# Side-chain substitutions in a minibinder against a ChrR-like cupin

The surface covered by this binder was a patchwork of loops, strands and a helical stretch, mixing greasy side chains with charged ones. It belonged to a ChrR-like cupin domain-containing protein from Pseudomonadota. All structures and binding effects described here were computed, and experiments might show otherwise.

Target sequence: MLYQQVDTAVIDGESLPWVPFTPYSDDVLLKYFKLDPIRGEIIVLMKAPKTMQLPKHHHSGTVVVYTLEGQWKYKEHDWVAGPGSVVFETAASCHTPEVVSTDEEGGYVVTLVTVMGDLVFVDENDKVLAIENWKTAMQRYLAYCEQHDIAPRDLTAFN

Starting binder, a helical protein of 93 residues: GEEREEELQEIFEQIMELVEDLMEEDFDFGLYEFIQYQFSSAAALLALVMQDEVDEELYEEIREMLEDSLEILAYIFDGELNNVEDIFEFFFQ

Predicted structure:
């Protein structure tokens, strides 16, 4: 009875695995808190090294990014986001992320991200490479858990 | 090309008509949120194809996503899916 479990809740992030953002990167790591098939919502913590290379992408819904560590930007904008900043991304926005700096060599930019809808990865000619959403995220999470003998959590219920 | 765009437009038009009918029904809030998600996702994906050429594999993936949205919305309309629990079972059985 899943919908009754979608209530005000808390989840302990330390008990959740860091999952590589495959197939796009082995070095960008994702900690999924919520994968919501009803709203098409992802709540995720991202760790991105200075070497991060993720494709340019569109969003079908809104995105909010809170930065915990490091400095990052979108190539398309002049501003740089650092710790304590909040970035709001409109539906239909299109960006290419990059890491500007980390607090230490070999460190990460760390962000808490809420994504509504789909991410549509495109190449330099705006041809679609891949589509990401709660479903692809769930597949990635579950595959990682199986490969590493981790009992998966019910991320649709935030527990 | 133009033939593929017309196919997606037709599927999307069916989605729009079904959503319009569904919004006249008395559902719980979660079901309305799901319907809204299906519609907004389908609209965004169609808009993307209308703006740019996609290769055959990506076109097929997008078409399949729109067809899946239409199918699940039809199940809601037909009374086969009536609440959020039914939606979850549809995806995770």
């Amino acid at each position: 009875m899943l919908y009754q479990q979608v209530d005000t809740a808390v989840i302990d992030g330390e008990s959740l695995p860091w999952v590589p953002f495959t197939p796009y990167s082995d070095d960008v790591l994702l900690k999924y808190f919520k994968l919501d098939p009803i709203r098409g919502e992802i709540i995720v913590l991202m760790k991105a090294p200075k070497t991060m290379q993720l494709p340019k992408h569109h969003h079908s819904g809104t995105v909010v990014v809170y930065t915990l560590e490091g400095q990052w930007k979108y190539k398309e904008h002049d501003w740089v986001a650092g710790p304590g900043s909040v970035v709001f991304e409109t539906a239909a926005s299109c960006h290419t992320p990059e890491v500007v700096s980390t607090d230490e060599e070999g460190g990460y930019v760390v962000t808490l991200v809420t994504v509504m809808g789909d991410l549509v990865f495109v190449d330099e000619n705006d041809k679609v490479l891949a589509i990401e959403n709660w479903k692809t995220a769930m597949q990635r999470y579950l595959a990682y858990c199986e490969q590493h003998d981790i009992a998966p959590r019910d991320l649709t219920a935030f527990n | 090309g133009e033939e593929r765009e017309e196919e997606l437009q037709e599927i999307f038009e069916q989605i729009m008509e079904l959503v319009e009918d569904l919004m006249e029904e008395d559902f719980d809030f979660g079901l309305y949120e799901f319907i809204q998600y299906q519609f907004s996702s389908a609209a965004a994906l169609l808009a993307l194809v209308m703006q740019d050429e996609v290769d055959e594999e990506l076109y097929e993936e997008i078409r399949e996503m729109l067809e899946d949205s239409l199918e699940i919305l039809a199940y809601i309309f037909d009374g086969e899916l009536n609440n959020v629990e039914d939606i979850f079972e549809f995806f995770f059985q």

The binder's second helix lay across the target's Ile38, Arg39, Ser60 and Asp118. Its third helix met Val128 and Ile131, and its fourth reached Pro37, Trp134 and Met138. Each variant carried one substitution in the incumbent, the best design to that point, and was compared with it.

## Glutamate 33 to phenylalanine

Changing glutamate 33 to phenylalanine was predicted to weaken binding. In helix 2, the glutamate had rested against the target's Arg39 and formed a salt bridge with it. A neutral ring cannot supply that charge, and the variant could not be placed reliably on the target.

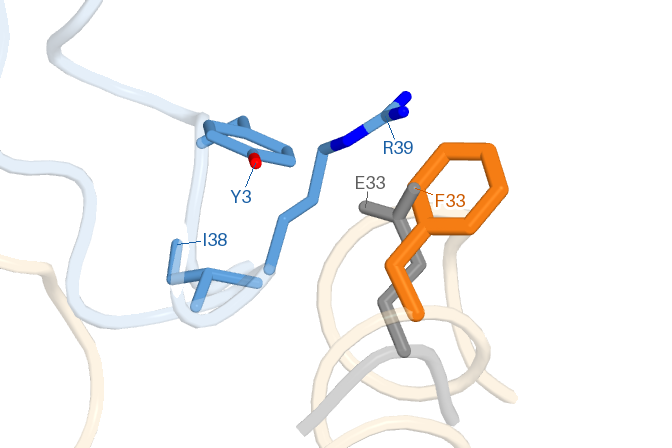
Glutamate 33 to phenylalanine near target Tyr3, Ile38 and Arg39, with the old side chain gray, the new one orange and target residues blue. These views use one predicted model apiece and draw its polar contacts as dashes; only those that persist from model to model count as bonds in the text.

## Glutamate 53 to serine

The glutamate 53 to serine form was modelled to grip about as tightly as the incumbent. This loop glutamate had no lasting contact with the target, and serine only grazed the target's Asp126, so little seemed to be at stake.

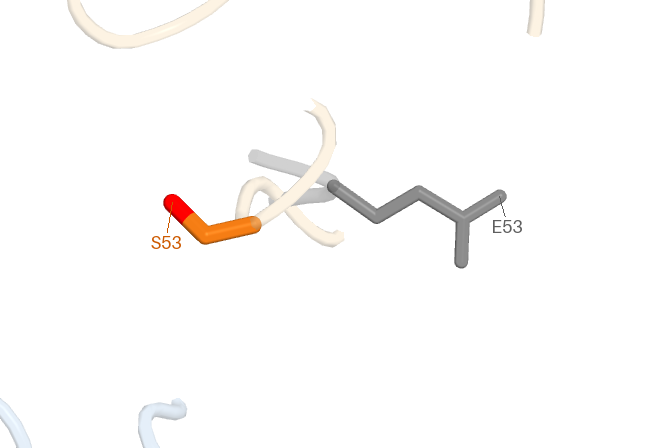
Glutamate 53 to serine, with the old binder overlaid on the new pose and no target residue near enough to draw.

## Glutamate 85 to leucine

Replacing glutamate 85 with leucine left predicted potency about the same. This helix 4 position gave up its packing on the target's Met1 and merely brushed Tyr3. The greasier side chain apparently found nowhere to bury itself.

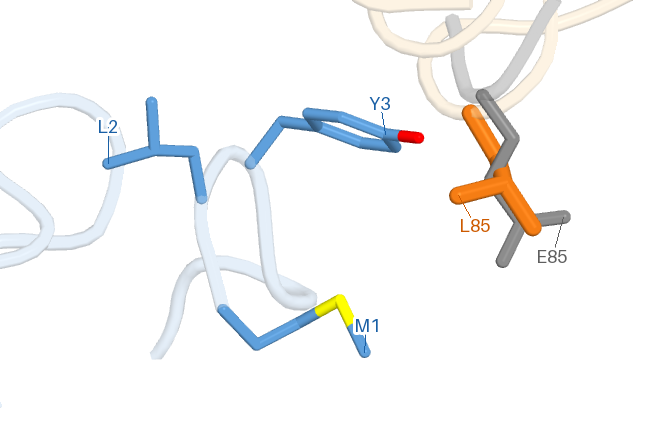
Glutamate 85 to leucine beside target Met1, Leu2 and Tyr3.

## Isoleucine 62 to phenylalanine

Changing isoleucine 62 to phenylalanine made no appreciable difference to predicted binding. Both side chains reached from helix 3 to the target's Ile131. The larger ring preserved that hydrophobic contact without finding another.

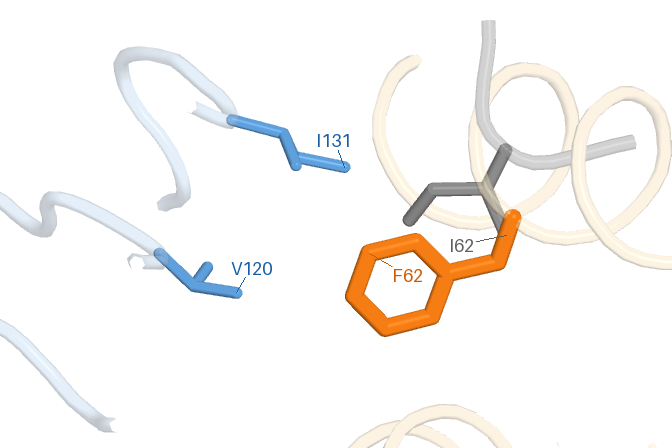
Isoleucine 62 to phenylalanine near target Val120 and Ile131.

## Phenylalanine 92 to valine

The phenylalanine 92 to valine variant was expected to hold the target about as firmly. The ring, late in helix 4, had lain against the target's Trp134, Met138 and Thr156, whereas valine only skimmed Leu2. The contacts did not explain why this loss was tolerated.

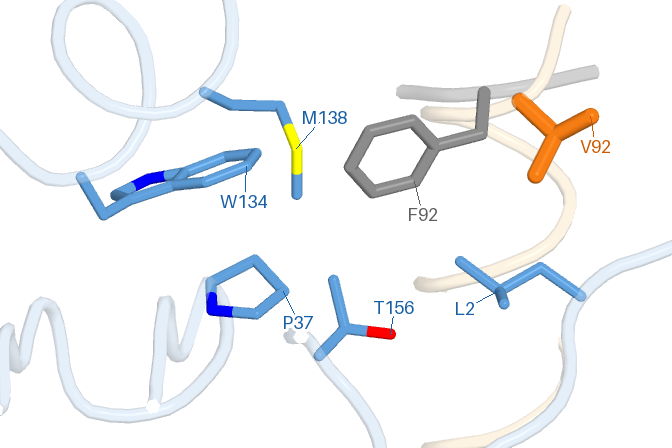
Phenylalanine 92 to valine with target Leu2, Trp134, Met138 and Thr156.

## Glycine 30 to valine

Exchanging glycine 30 for valine lowered predicted potency. The glycine, in helix 2, had just reached the target's Ile38, and the variant had no trustworthy bound arrangement. A branched side chain may have crowded this approach or disturbed the helix.

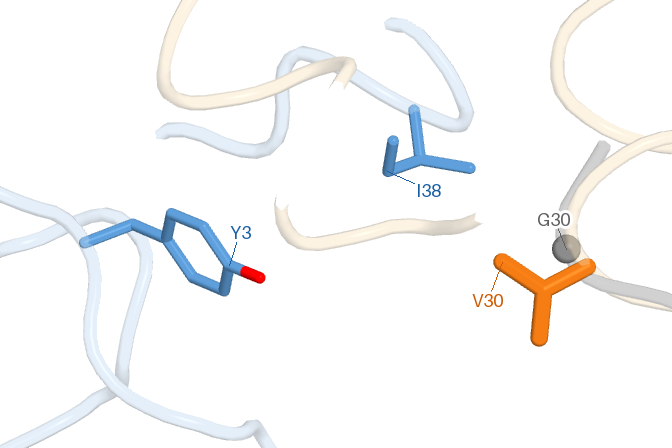
Glycine 30 to valine near target Tyr3 and Ile38.

## Alanine 44 to tyrosine

Changing alanine 44 to tyrosine was predicted to strengthen binding. From helix 2, alanine had touched only the target's Ser60. Tyrosine lay against His58, His59, Ser60 and Ala92, and hydrogen-bonded to His58 and the backbone of His59. A large ring with a polar tip seemed well suited to this partly polar recess. The variant became the incumbent.

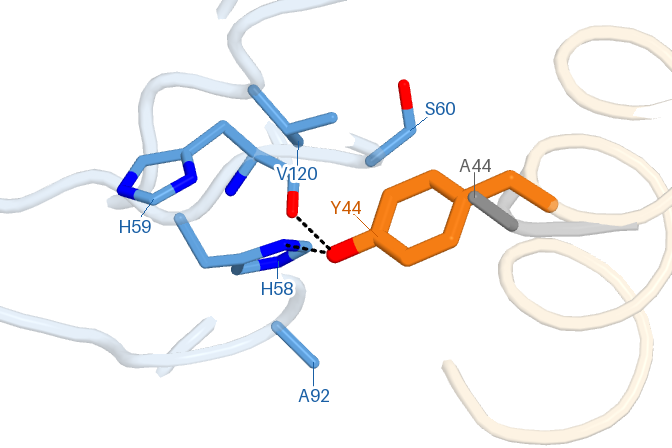
Alanine 44 to tyrosine among target His58, His59, Ser60 and Ala92.

## Glutamate 33 to methionine

The glutamate 33 to methionine form was modelled to grip far less tightly, and no dependable complex emerged. Methionine is long and flexible like glutamate but cannot form a salt bridge with the target's Arg39. Together with the phenylalanine result, this suggested that the charge mattered more than the packing.

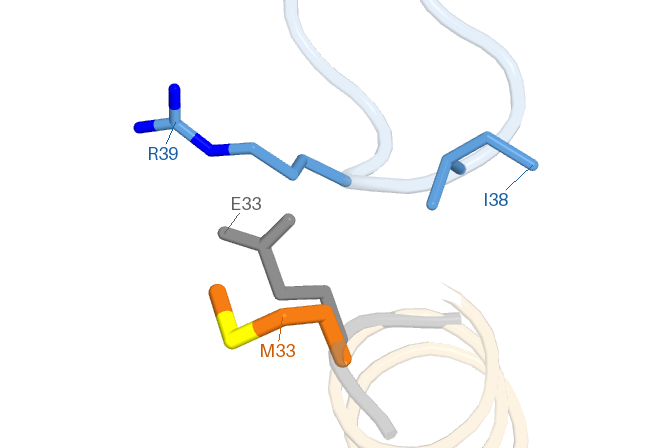
Glutamate 33 to methionine beside target Ile38 and Arg39.

## Aspartate 68 to glutamine

Replacing aspartate 68 with glutamine left the binder about equally potent in the prediction. The helix 3 aspartate had scarcely met the target's Lys135, while the longer glutamine hydrogen-bonded to it. Such a bond may gain little when water can satisfy both partners.

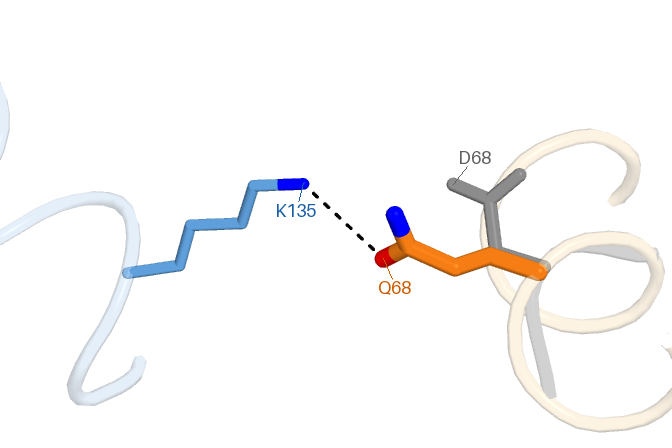
Aspartate 68 to glutamine beside target Lys135.

## Tyrosine 37 to leucine

Changing tyrosine 37 to leucine made predicted binding far worse. The helix 2 tyrosine had covered the target's Arg39, Gly40 and Trp134. Leucine kept the first two but no longer met Trp134, suggesting that the ring's reach was important. A new salt bridge between binder Asp68 and target Lys135 did not compensate.

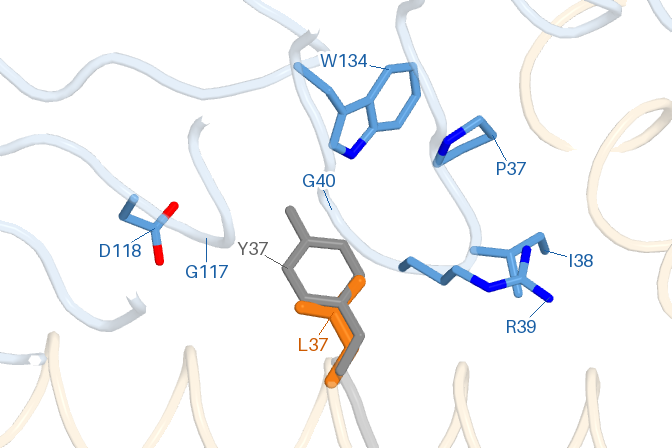
Tyrosine 37 to leucine with target Arg39, Gly40 and Trp134.

## Methionine 65 to glutamine

The methionine 65 to glutamine variant had a looser predicted grip. Methionine had packed from helix 3 onto the target's Ile131, but the polar amide, probably a poor partner for that hydrocarbon, only brushed Ile131 and Asn133. Binder Tyr44 also lost its hydrogen bond to the target's His59 backbone.

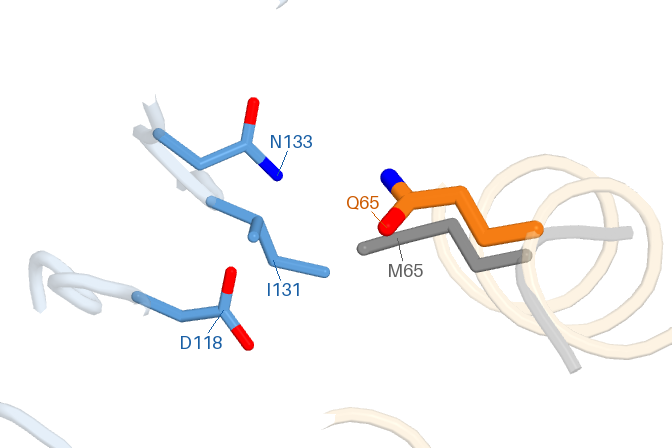
Methionine 65 to glutamine near target Ile131 and Asn133.

## Tyrosine 44 to phenylalanine

Exchanging tyrosine 44 for phenylalanine, which removes only the hydroxyl, reduced expected potency. Both hydrogen bonds vanished, and the ring left the target's His58 and Ala92 for Asp118 and Val120 while staying on His59 and Ser60. The hydroxyl therefore appeared to contribute beyond the bulk of the ring.

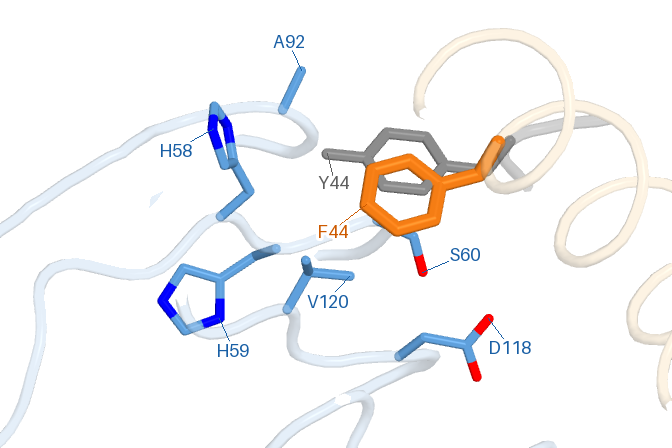
Tyrosine 44 to phenylalanine among target His58, His59, Ser60, Asp118 and Val120.

## Glutamate 85 to aspartate

Changing glutamate 85 to aspartate left predicted binding essentially unaltered. In this incumbent the glutamate only grazed the target's Tyr3, and the shorter acid only grazed Met1. One marginal contact had replaced another.

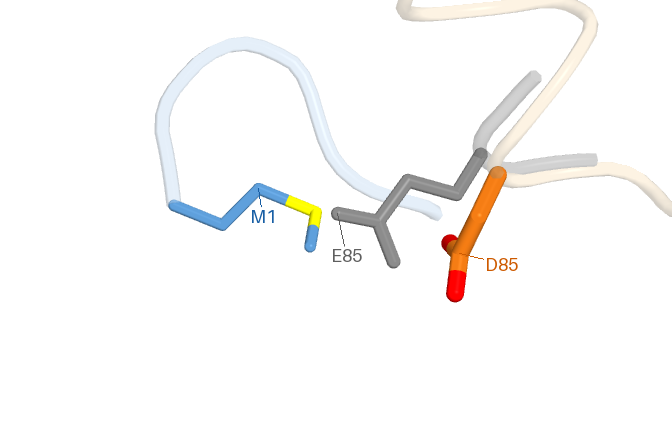
Glutamate 85 to aspartate beside target Met1.

## Valine 54 to isoleucine

The valine 54 to isoleucine form was computed to grip about as tightly. The extra carbon turned this loop residue's glancing touch on the target's Val128 into fuller packing, apparently too small a gain to matter.

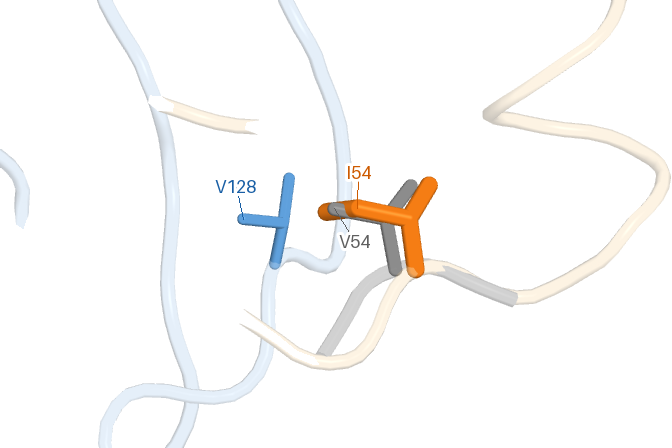
Valine 54 to isoleucine beside target Val128.

## Leucine 58 to isoleucine

Replacing leucine 58 with isoleucine raised predicted potency. The helix 3 leucine had touched the target's Val128, Leu129 and Ile131, whereas isoleucine kept only Val128, a contact that binder Leu48 lost. Meanwhile binder Asp55 gained a salt bridge with target Lys127. The different branching may have reseated the neighbouring loop, since the residue's own contacts did not explain the gain. This variant became the incumbent, retaining Tyr44.

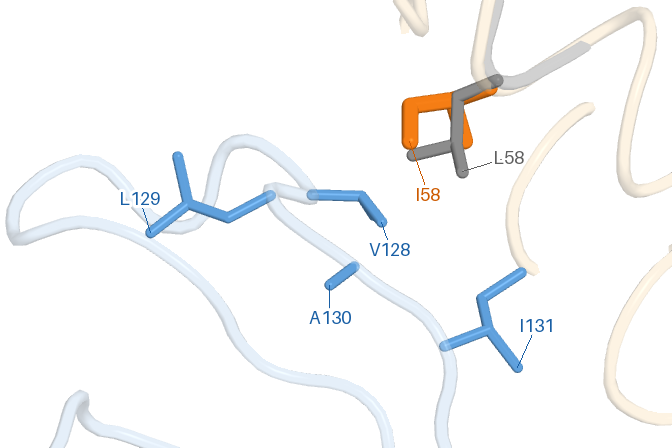
Leucine 58 to isoleucine along target Val128, Leu129 and Ile131.

## Phenylalanine 34 to leucine

Changing phenylalanine 34 to leucine was predicted to impair binding. The helix 2 position still touched the target's Ile38, but the binder shifted: its Ile87 and Phe88 both lost Ile38, despite new contacts elsewhere. The larger ring may have braced this hydrophobic cluster.

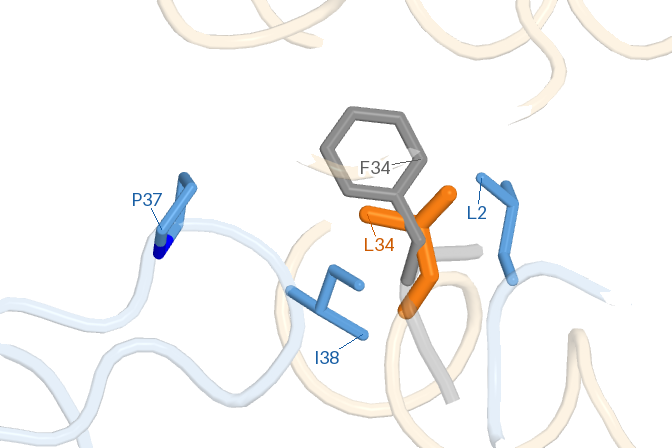
Phenylalanine 34 to leucine near target Leu2, Pro37 and Ile38.

## Isoleucine 87 to glutamate

The isoleucine 87 to glutamate variant was expected to hold the target less firmly. Isoleucine had packed from helix 4 on the target's Ile38, while glutamate only skimmed Tyr3. Binder Phe88 also lost Ile38, and binder Phe92 lost the target's Thr156. A charge was probably unwelcome in this greasy cluster.

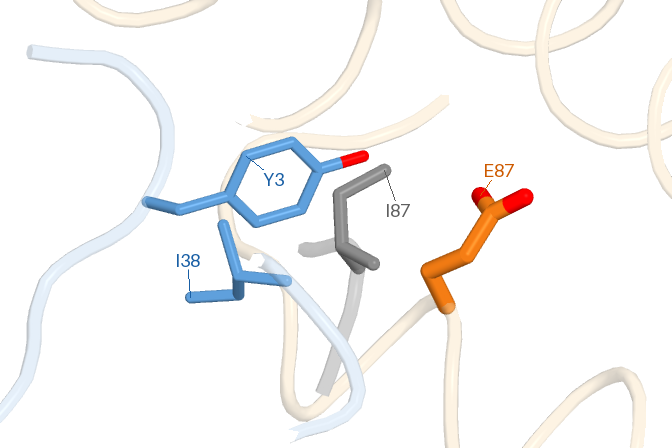
Isoleucine 87 to glutamate near target Tyr3 and Ile38.

## Glutamate 85 to arginine

Exchanging glutamate 85 for arginine increased predicted potency. The glutamate had no persistent contact in this incumbent, and arginine merely brushed the target's Gln5. Elsewhere, binder Asp28, Glu33 and Phe34 newly engaged the target's Met1, Tyr3 and Leu2, respectively, while binder Ile87 and Phe88 left the target's Ile38. The benefit thus seemed indirect, perhaps through better seating of the target's N-terminus. The substitution was kept.

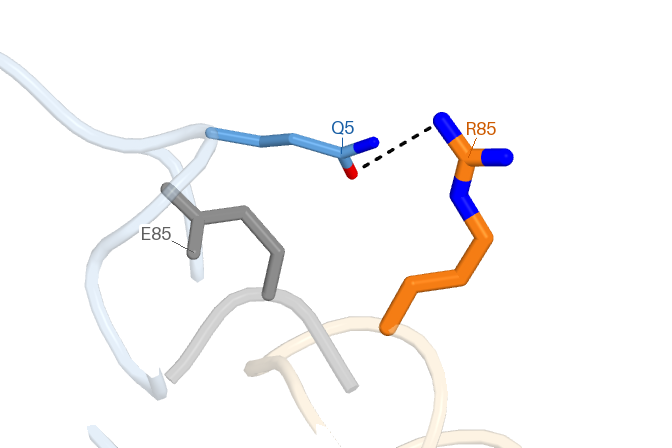
Glutamate 85 to arginine near target Gln5, with the old binder overlaid on the new pose.

## The resulting design

The best design combined alanine 44 to tyrosine, leucine 58 to isoleucine and glutamate 85 to arginine. It was predicted to bind far better than the starting design, with a confidently modelled interface.

Final sequence: GEEREEELQEIFEQIMELVEDLMEEDFDFGLYEFIQYQFSSAAYLLALVMQDEVDEEIYEEIREMLEDSLEILAYIFDGELNNVRDIFEFFFQ

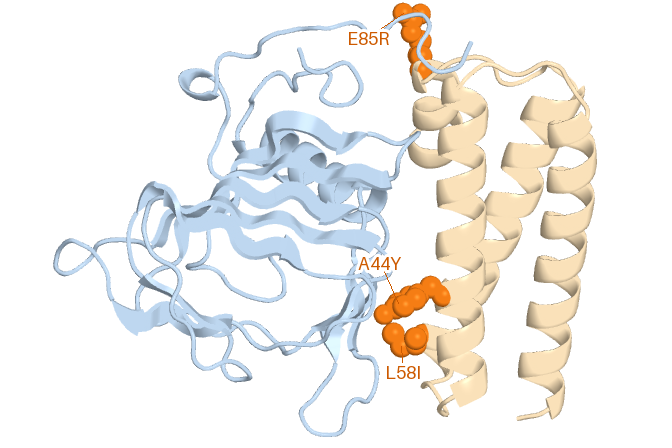
The final complex, with the target pale blue, the binder pale orange and side chains that differ from the start as orange spheres.

## What the target wants from a binder

The predictions favored an interface anchored on helix 2. Binder position 33 called for an acid facing the target's Arg39, and position 37 for a ring long enough to reach Trp134. Position 44 did best with tyrosine, hydrogen-bonding to the target's His58 and His59 backbone.

Around these anchors, the models preferred hydrophobic binder residues: phenylalanine at 34 and isoleucine at 87 near the target's Pro37 and Ile38, methionine at 65 against Ile131, and isoleucine at 58 against Val128. Arginine was favored at binder position 85, although it scarcely touched the target. Binder positions 53, 54, 62, 68 and 92 tolerated the substitutions tried, without gain.

The changes to avoid, by these predictions, were hydrophobic replacements for the binder's Glu33, smaller side chains at 34 or 37, loss of the Tyr44 hydroxyl, polar groups at 65 or 87, and a branched residue in place of Gly30.